The target is a DUF4142 domain-containing protein from Pirellulaceae.

Target sequence: MYAVIALTAFLVSADYDAAIDKLAADPKTASHAHDTLSDAGTEAFPALLGRINDKTVIDNGLFHGATIHKPTIGRVSFEIIQYQIESAWPKGFRDHYALSEQNAAAWLKKHDGLSITQMRIRACADSIDSLSREIETGGITEFRLKNLSFLHDRLGKILDDAKQKQ

Starting nanobody, numbered sequentially along the chain: QVQLVETGGGLVQAGGSLRLSCATSGFTLSNYNAGWYRQAPGKERELVASINTFGDTKYADSVKGRFTISRDNAKNTISLEMNSLKPDDTAVYYCNIWYGRDGLFQNWGQGTQVTVSS

The two are predicted to dock like this:
């Protein structure tokens, strides 16, 4: 029983480490690896977190963006974690993400054992709190109210998705 | 292989409606942001609407209240419902996917022509 469970956990972790290496492979292989890591949800997080400082440059044309042409494996590994929990803000909105490359290890440890849905709820609440503190120090503005309204709408969508999975 | 294929374009009278569809394959759509862009002759490509993995949406000011973006991850489809069409909406419409806040893993479709006559 325990030996089989421990071996299975080791094999699963090794599979994710191999998938992370493949992010720098040819575009077809890298796209499949990205899906494997993303589809695994929280199961892949330990392997991804262990690689957030990996400075290997990805130069396969697949993961380039408007401001980052050649990201590192560490950057993509962090973004897979962060994106699973928080997704992206629509373009033009102020960014109040709960996770950063610097806090990800502590944040995940603090919320160890939560489901992906519970993590999504927690991160949205953290973003609302962050924006509320900005409002307290900098005052009410149209832009800050729009961002707060966006976060409240987002929370509603997370809850709706959770209901459909019941 | 990663593919995005737009359909549903055509000629429509002003005030009419059109529904664009983008069929995706070669990746798991639920993992990505999706969007519709358009490009009129002699103009730069502009964002029309976007939707992220949580269903948060954003629209260009020129289409707010008239256009609706949606996604069906089970069918690997991104849609744009366009109502109250105007001649100024005439353009080639492109679907696009991207990952993360910096637009990593960007892929584009071939485009579909929308022409709105007065």
């Amino acid at each position: 029983m325990y030996a089989v469970i421990a071996l299975t956990a080791f094999l699963v972790s090794a599979d994710y480490d191999a998938a992370i290496d493949k992010l720098a492979a040819d575009p077809k292989t890298a796209s499949h690896a990205h899906d494997t890591l993303s589809d695994a949800g929280t199961e892949a997080f330990p392997a991804l977190l262990g690689r957030i400082n990996d400075k290997t440059v990805i130069d396969n044309g697949l993961f380039h963006g408007a401001t980052i042409h050649k990201p590192t494996i560490g950057r993509v590994s962090f973004e897979i974690i962060q994106y699973q929990i928080e997704s992206a803000w629509p373009k033009g909105f102020r960014d109040h993400y709960a996770l950063s490359e610097q806090n990800a290890a502590a944040w995940l440890k603090k919320h160890d054992g939560l489901s992906i849905t519970q993590m999504r709820i927690r991160a949205c609440a953290d973003s609302i709190d962050s924006l509320s503190r900005e409002i307290e120090t900098g005052g009410i503005t149209e832009f800050r109210l729009k961002n707060l309204s966006f976060l409240h709408d987002r929370l509603g969508k997370i809850l709706d998705d959770a209901k459909q999975k019941q | 292989q990663v593919q995005l294929v737009e359909t549903g374009g055509g000629l429509v009278q002003a005030g009419g409606s059109l529904r664009l569809s983008c069929a995706t394959s070669g990746f798991t759509l639920s993992n990505y942001n999706a969007g519709w862009y358009r490009q009129a002759p002699g103009k730069e490509r502009e964002l029309v609407a976007s939707i992220n993995t949580f269903g948060d949406t954003k629209y260009a000011d020129s289409v707010k209240g008239r256009f609706t973006i949606s996604r069906d991850n089970a069918k690997n489809t991104i849609s744009l419902e366009m109502n109250s069409l105007k001649p100024d909406d005439t353009a080639v419409y492109y679907c696009n996917i991207w990952y993360g806040r910096d637009g990593l893993f960007q892929n584009w479709g071939q485009g579909t022509q929308v022409t709105v006559s007065s």

All structures and binding changes here are computed predictions, unconfirmed by measurement.

The first mutant pairs N52T in CDR2 with R101T in CDR3, and computed binding holds level. T52 gives up the asparagine's hydrogen bond to the backbone of target A88. T101 still rests against target Y97 and removes a positive charge from beside target R75. A lost bond and a relieved repulsion may offset each other, and the starting design remains the incumbent.

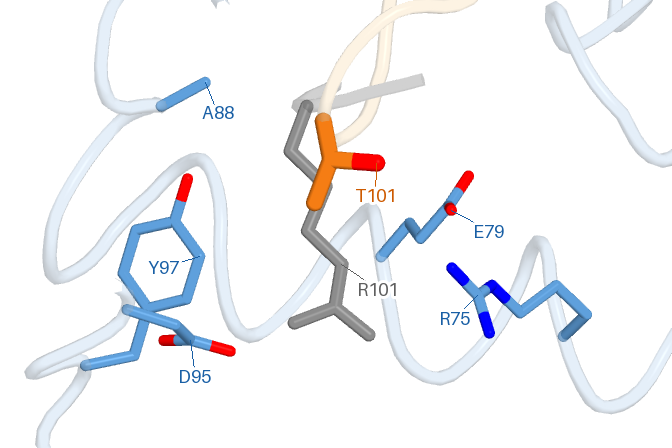
R101T near target R75, E79 and Y97, with the old side chain gray, the new one orange and target residues blue. In every panel, a dashed line is a polar contact in that particular model; some don't hold up in repeat predictions, and the text doesn't count them.

With K58N and R101K, computed binding goes up. N58 keeps the contact with target P90 and the bond to the backbone of target K91, but no longer lies against that lysine. K101 stays on target Y97 without crowding R75. Both substitutions plausibly ease repulsion between positive side chains, and both pass into the new incumbent.

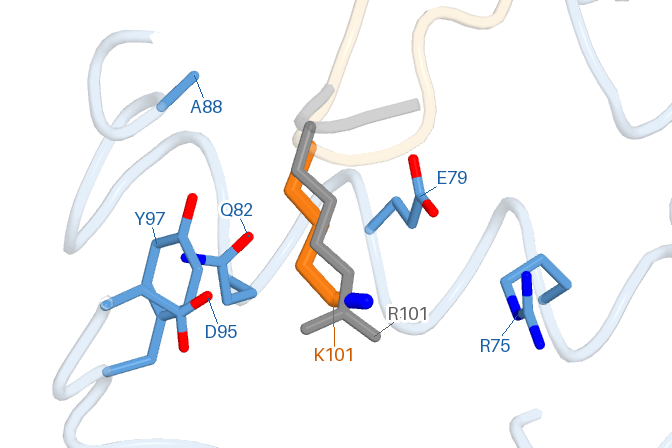
R101K among target R75, E79, Q82 and Y97.

Combining N52T with F105L leaves computed binding about where it was. T52 again loses the bond to target A88, while L105 in CDR3 keeps target L62 but lets go of F63 and the H64 backbone. New bonds from binder Y99 to the target backbone may compensate. Neither substitution is kept.

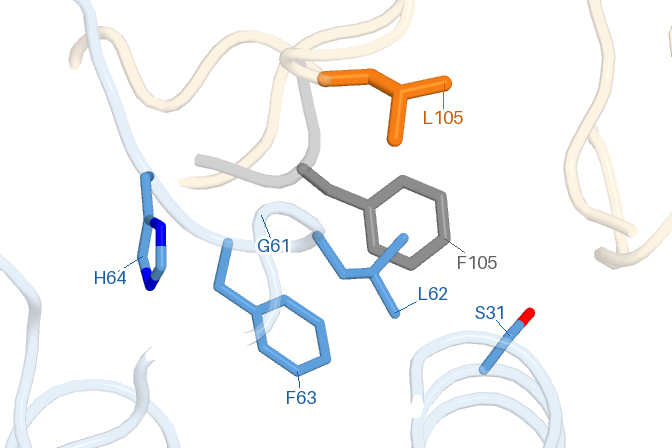
F105L beside target L62, F63 and H64.

T53S and D102K send computed binding far down. In the incumbent, T53 lies against target Y83 and bonds to S87, while D102 forms a salt bridge with target R75. Losing a methyl group and reversing that charge could both hurt, but the mutant cannot be placed reliably, so its contacts are unknown.

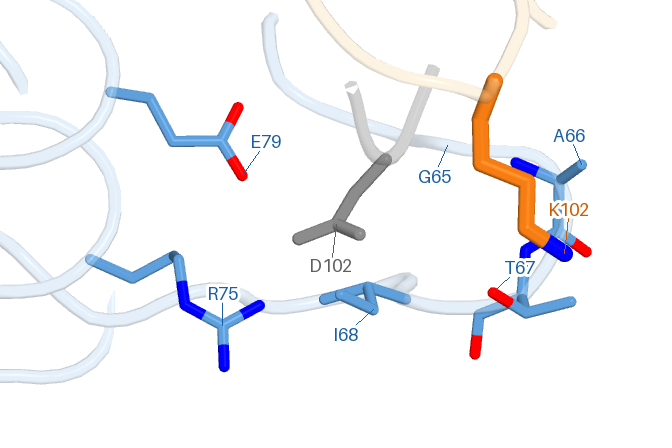
D102K laid onto the incumbent's pose, with target I68, R75 and E79.

Computed binding also drops steeply for F54Y with F105L, and no trustworthy complex emerges. The incumbent's F54, in CDR2, nestles among target I85, E86, S87, R120, R154 and I158. Since F105L was tolerated alongside N52T, suspicion falls on the tyrosine hydroxyl, for which this pocket may have no room.

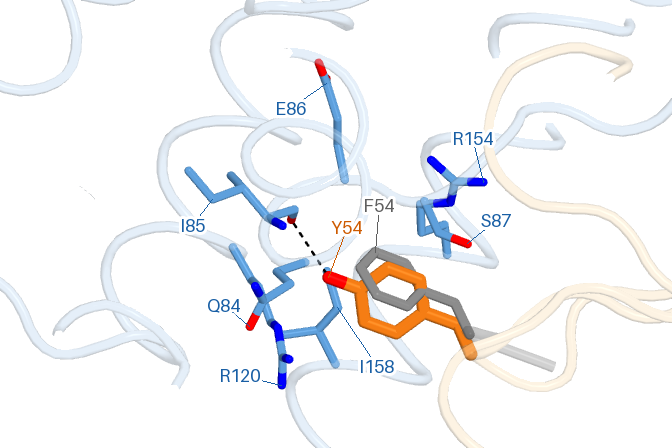
F54Y surrounded by target I85, E86, S87, R120, R154 and I158.

When N52T comes with D102S, computed binding rises. The aspartate paired with target R75 but also sat near the negative E79. Serine hydrogen-bonds to target E79 instead, touches P71 and makes backbone bonds with H64 and G65. T52 only grazes the target, so the serine is the likelier contributor, though it is not tested alone. Both are carried forward.

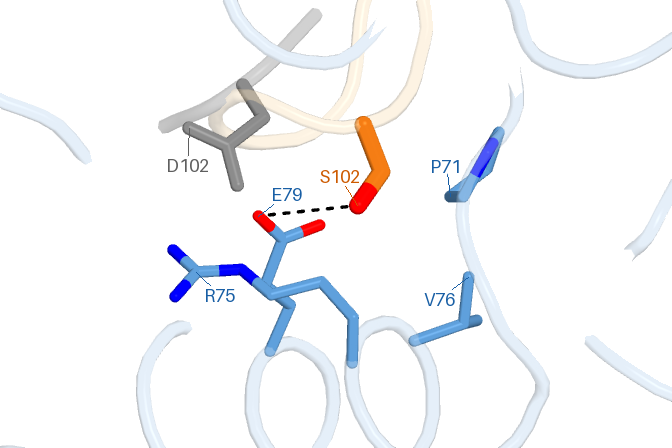
D102S with target P71, R75 and E79, the old binder laid onto the new pose.

Y32K and L104I make no appreciable difference to computed binding. In CDR1, K32 trades the tyrosine's contacts with target H34 for a salt bridge to D35. In CDR3, I104 exchanges a backbone bond to target H64 for packing against F63. The trades appear roughly even, and the incumbent stands.

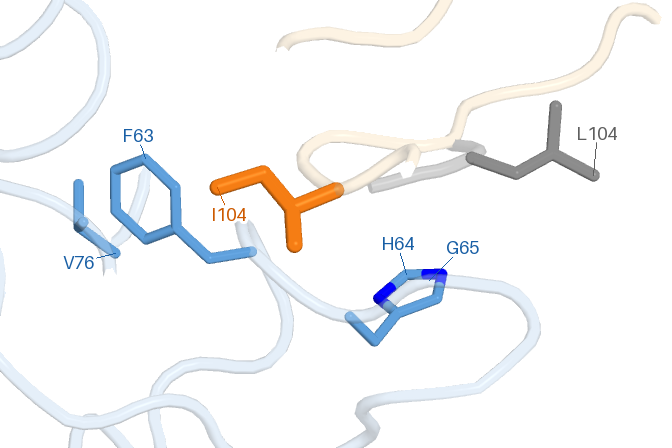
L104I near target F63, H64 and G65, the old binder laid onto the new pose.

Next come S50T and S102R, and computed binding goes down. Binder position 50 has little contact in either form. R102 gains a salt bridge to target E79, but approaches the positive R75 and forfeits the serine's backbone bonds. With opposite target charges so close together, either charge at 102 seems to meet some repulsion.

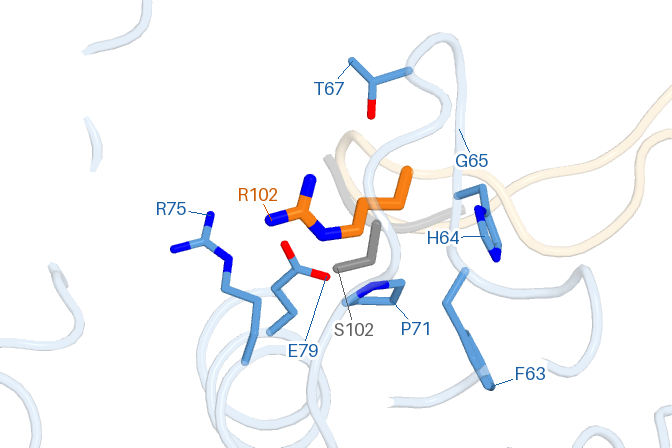
S102R among target H64, G65, P71, R75 and E79.

N33D together with G103M raises computed binding. D33 in CDR1 retains the hydrogen bond to target Y83 and now also packs against it. M103 lays a hydrophobic side chain on target F63, which glycine only brushed, and binder K101 gains a backbone bond to target I68. Better packing at either site could be responsible, and this mutant becomes the incumbent.

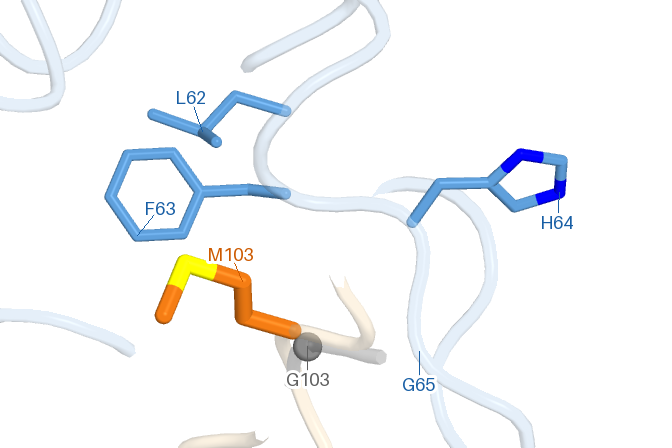
G103M alongside target L62, F63, H64 and G65.

For F27W with N31D, both in CDR1, computed binding falls sharply. Binder position 27 hardly reaches the target with either ring. N31, however, hydrogen-bonded to target D35 and D39, and aspartate puts a negative charge beside both. That repulsion is the probable cause, and binder D33 and T53 also lose hold of target Y83.

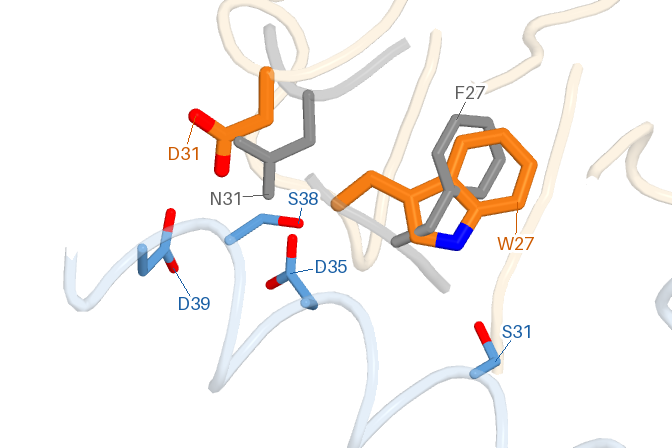
N31D and F27W facing target S31, D35, S38 and D39.

K101G plus S102D brings a large drop in computed binding. Glycine loses the lysine's packing against target T67 and I68 and its backbone bonds to I68 and E79. D102 gives up target E79 and P71 for contacts with G65 and A66, apparently a poor replacement.

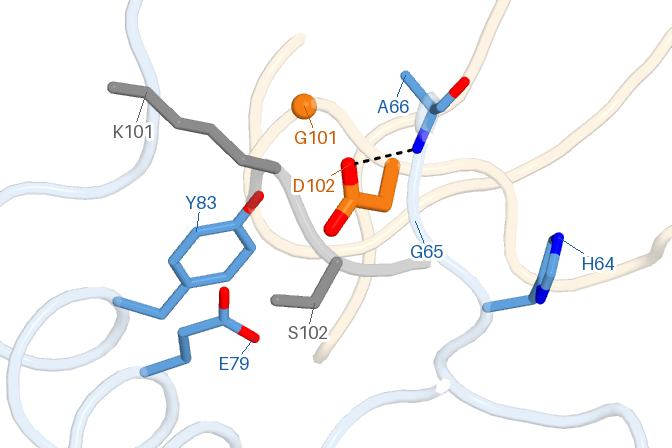
S102D and K101G near target G65, A66, E79 and Y83, the old binder laid onto the new pose.

Computed binding declines with N58D and K101P. D58 stays on target P90 but loses the bond to the K91 backbone, perhaps because aspartate lacks the amide donor. Proline preserves the contacts with target T67 and I68 but has no backbone NH to offer E79. Either missing bond could matter.

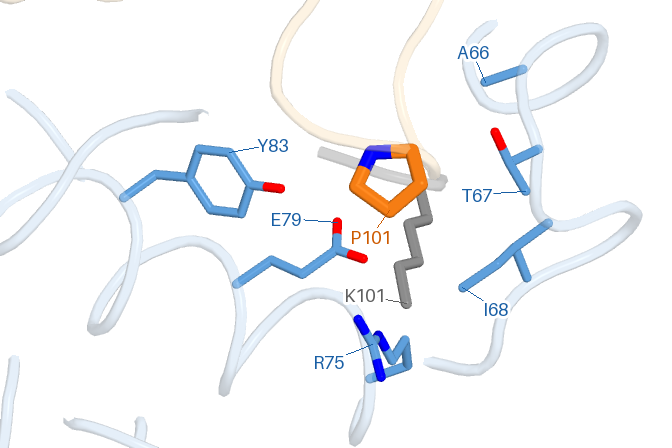
K101P beside target T67, I68, R75 and E79.

The mutant carrying G100D and K101I shows much lower computed binding. D100 keeps the backbone bond to target Y83 but brings a carboxylate close to E79. I101 merely skims target A66, with all the lysine's contacts gone. Repulsion and a dislodged CDR3 are both plausible explanations.

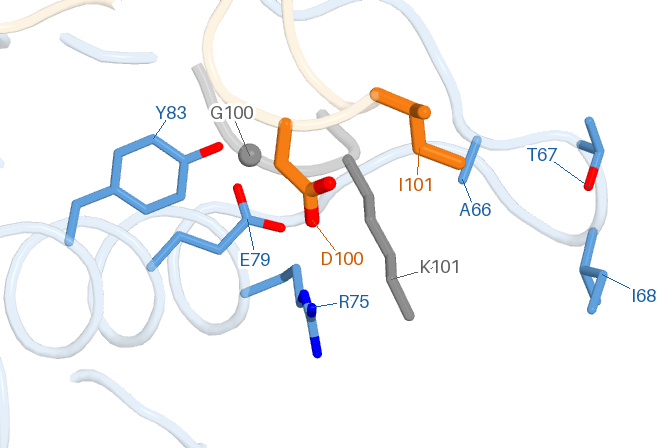
K101I and G100D with target A66, I68, E79 and Y83.

Pairing K101Y with S102D takes computed binding down. The tyrosine finds no lasting partner in place of target T67 and I68, and D102 touches target A66 while losing the serine's bonds to G65 and E79. Once more, this stretch of CDR3 seems to lose its grip.

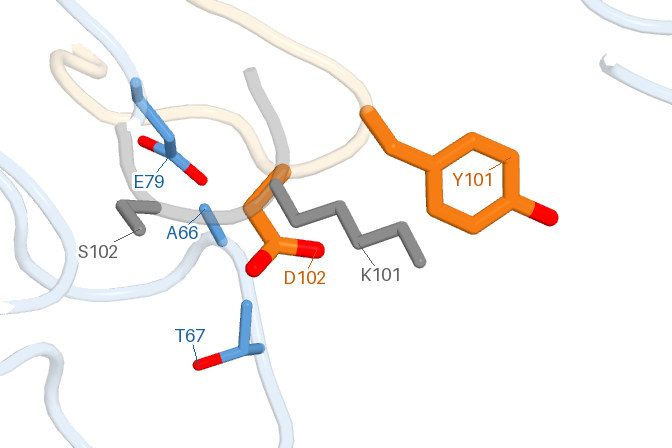
S102D and K101Y near target A66, T67 and E79, the old binder laid onto the new pose.

With T53P and F54A, computed binding goes down a long way. Proline loses the threonine's bonds to target S87 and its contact with Y83. Alanine is presumably too small to fill the pocket that held the phenyl ring, so two neighboring CDR2 anchors disappear together.

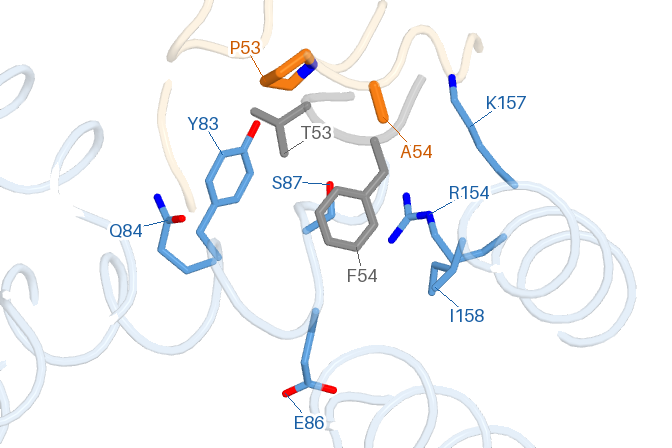
F54A and T53P opposite target Y83, S87, R154 and I158.

Y32F and G100E lower computed binding greatly, and the model settles on no dependable arrangement. Phenylalanine lacks the hydroxyl that probably bonds Y32 to target H34. Glutamate adds bulk and charge where the G100 backbone meets target Y83. The earlier G100D mutant points toward position 100, but there are no contacts to check this against.

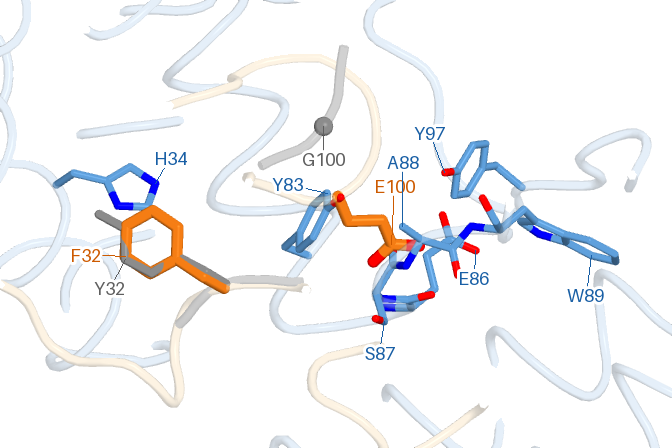
G100E and Y32F laid onto the incumbent's pose, with target H34, Y83 and E86.

S102P with F105L reduces computed binding. Proline loses the serine's bonds to target G65 and E79, and leucine only glances off target L62, where phenylalanine packed. New CDR1 bonds to target D35 and D39 evidently do not make up the difference, and the incumbent is retained.

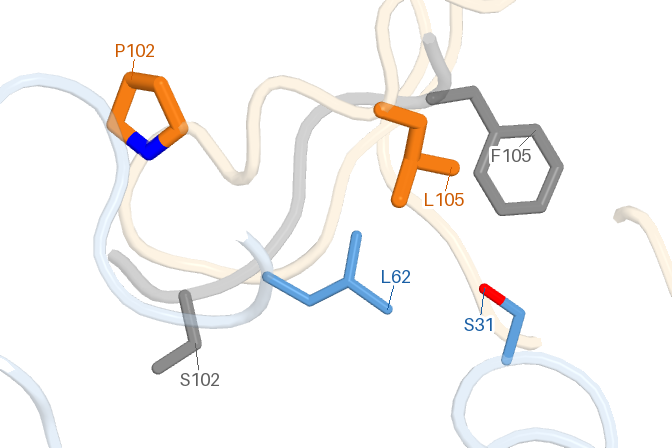
S102P and F105L with target S31 and L62, the old binder laid onto the new pose.

The best design overall carries N33D, N52T, K58N, R101K, D102S and G103M, and its computed binding is far above that of the starting nanobody.

Final sequence: QVQLVETGGGLVQAGGSLRLSCATSGFTLSNYDAGWYRQAPGKERELVASITTFGDTNYADSVKGRFTISRDNAKNTISLEMNSLKPDDTAVYYCNIWYGKSMLFQNWGQGTQVTVSS

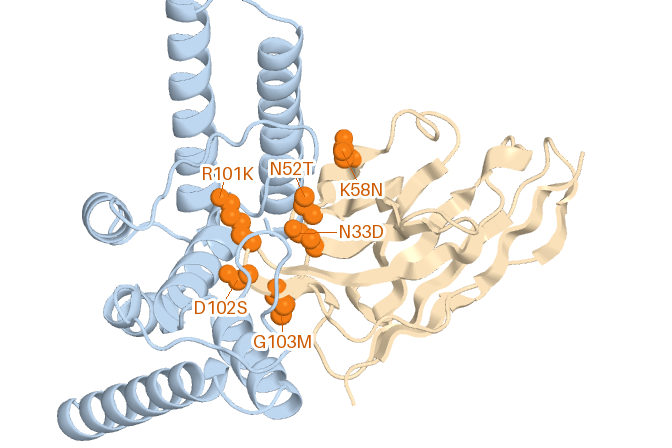
The whole final complex, with the target pale blue, the binder pale orange and side chains that differ from the start as orange spheres.

The predictions favor a binder that engages this target with all three CDRs, although paired substitutions leave individual contributions inferred. In CDR1, they favor neutral hydrogen-bonding side chains, T28 and N31, against the acidic patch of target D35 and D39, with D33 on target Y83. In CDR2, they favor threonine at 53 against target Y83 and S87, and phenylalanine at 54 in the adjacent pocket. Binder D56 pairs with target R154, and a neutral amide at 58 suits the K91 backbone of the target.

In CDR3, the favored arrangement has Y99 against target H34, E79, I80 and Y83, glycine at 100, and lysine at 101 along target T67 and I68. A small, neutral hydrogen-bonding residue at 102 suits the mixed charges of target R75 and E79, while hydrophobic M103 and F105 cover target F63 and L62. The predictions disfavor mutants with an acid at 31 or 100, a charge or proline at 102, proline at 53, or tyrosine or alanine at 54.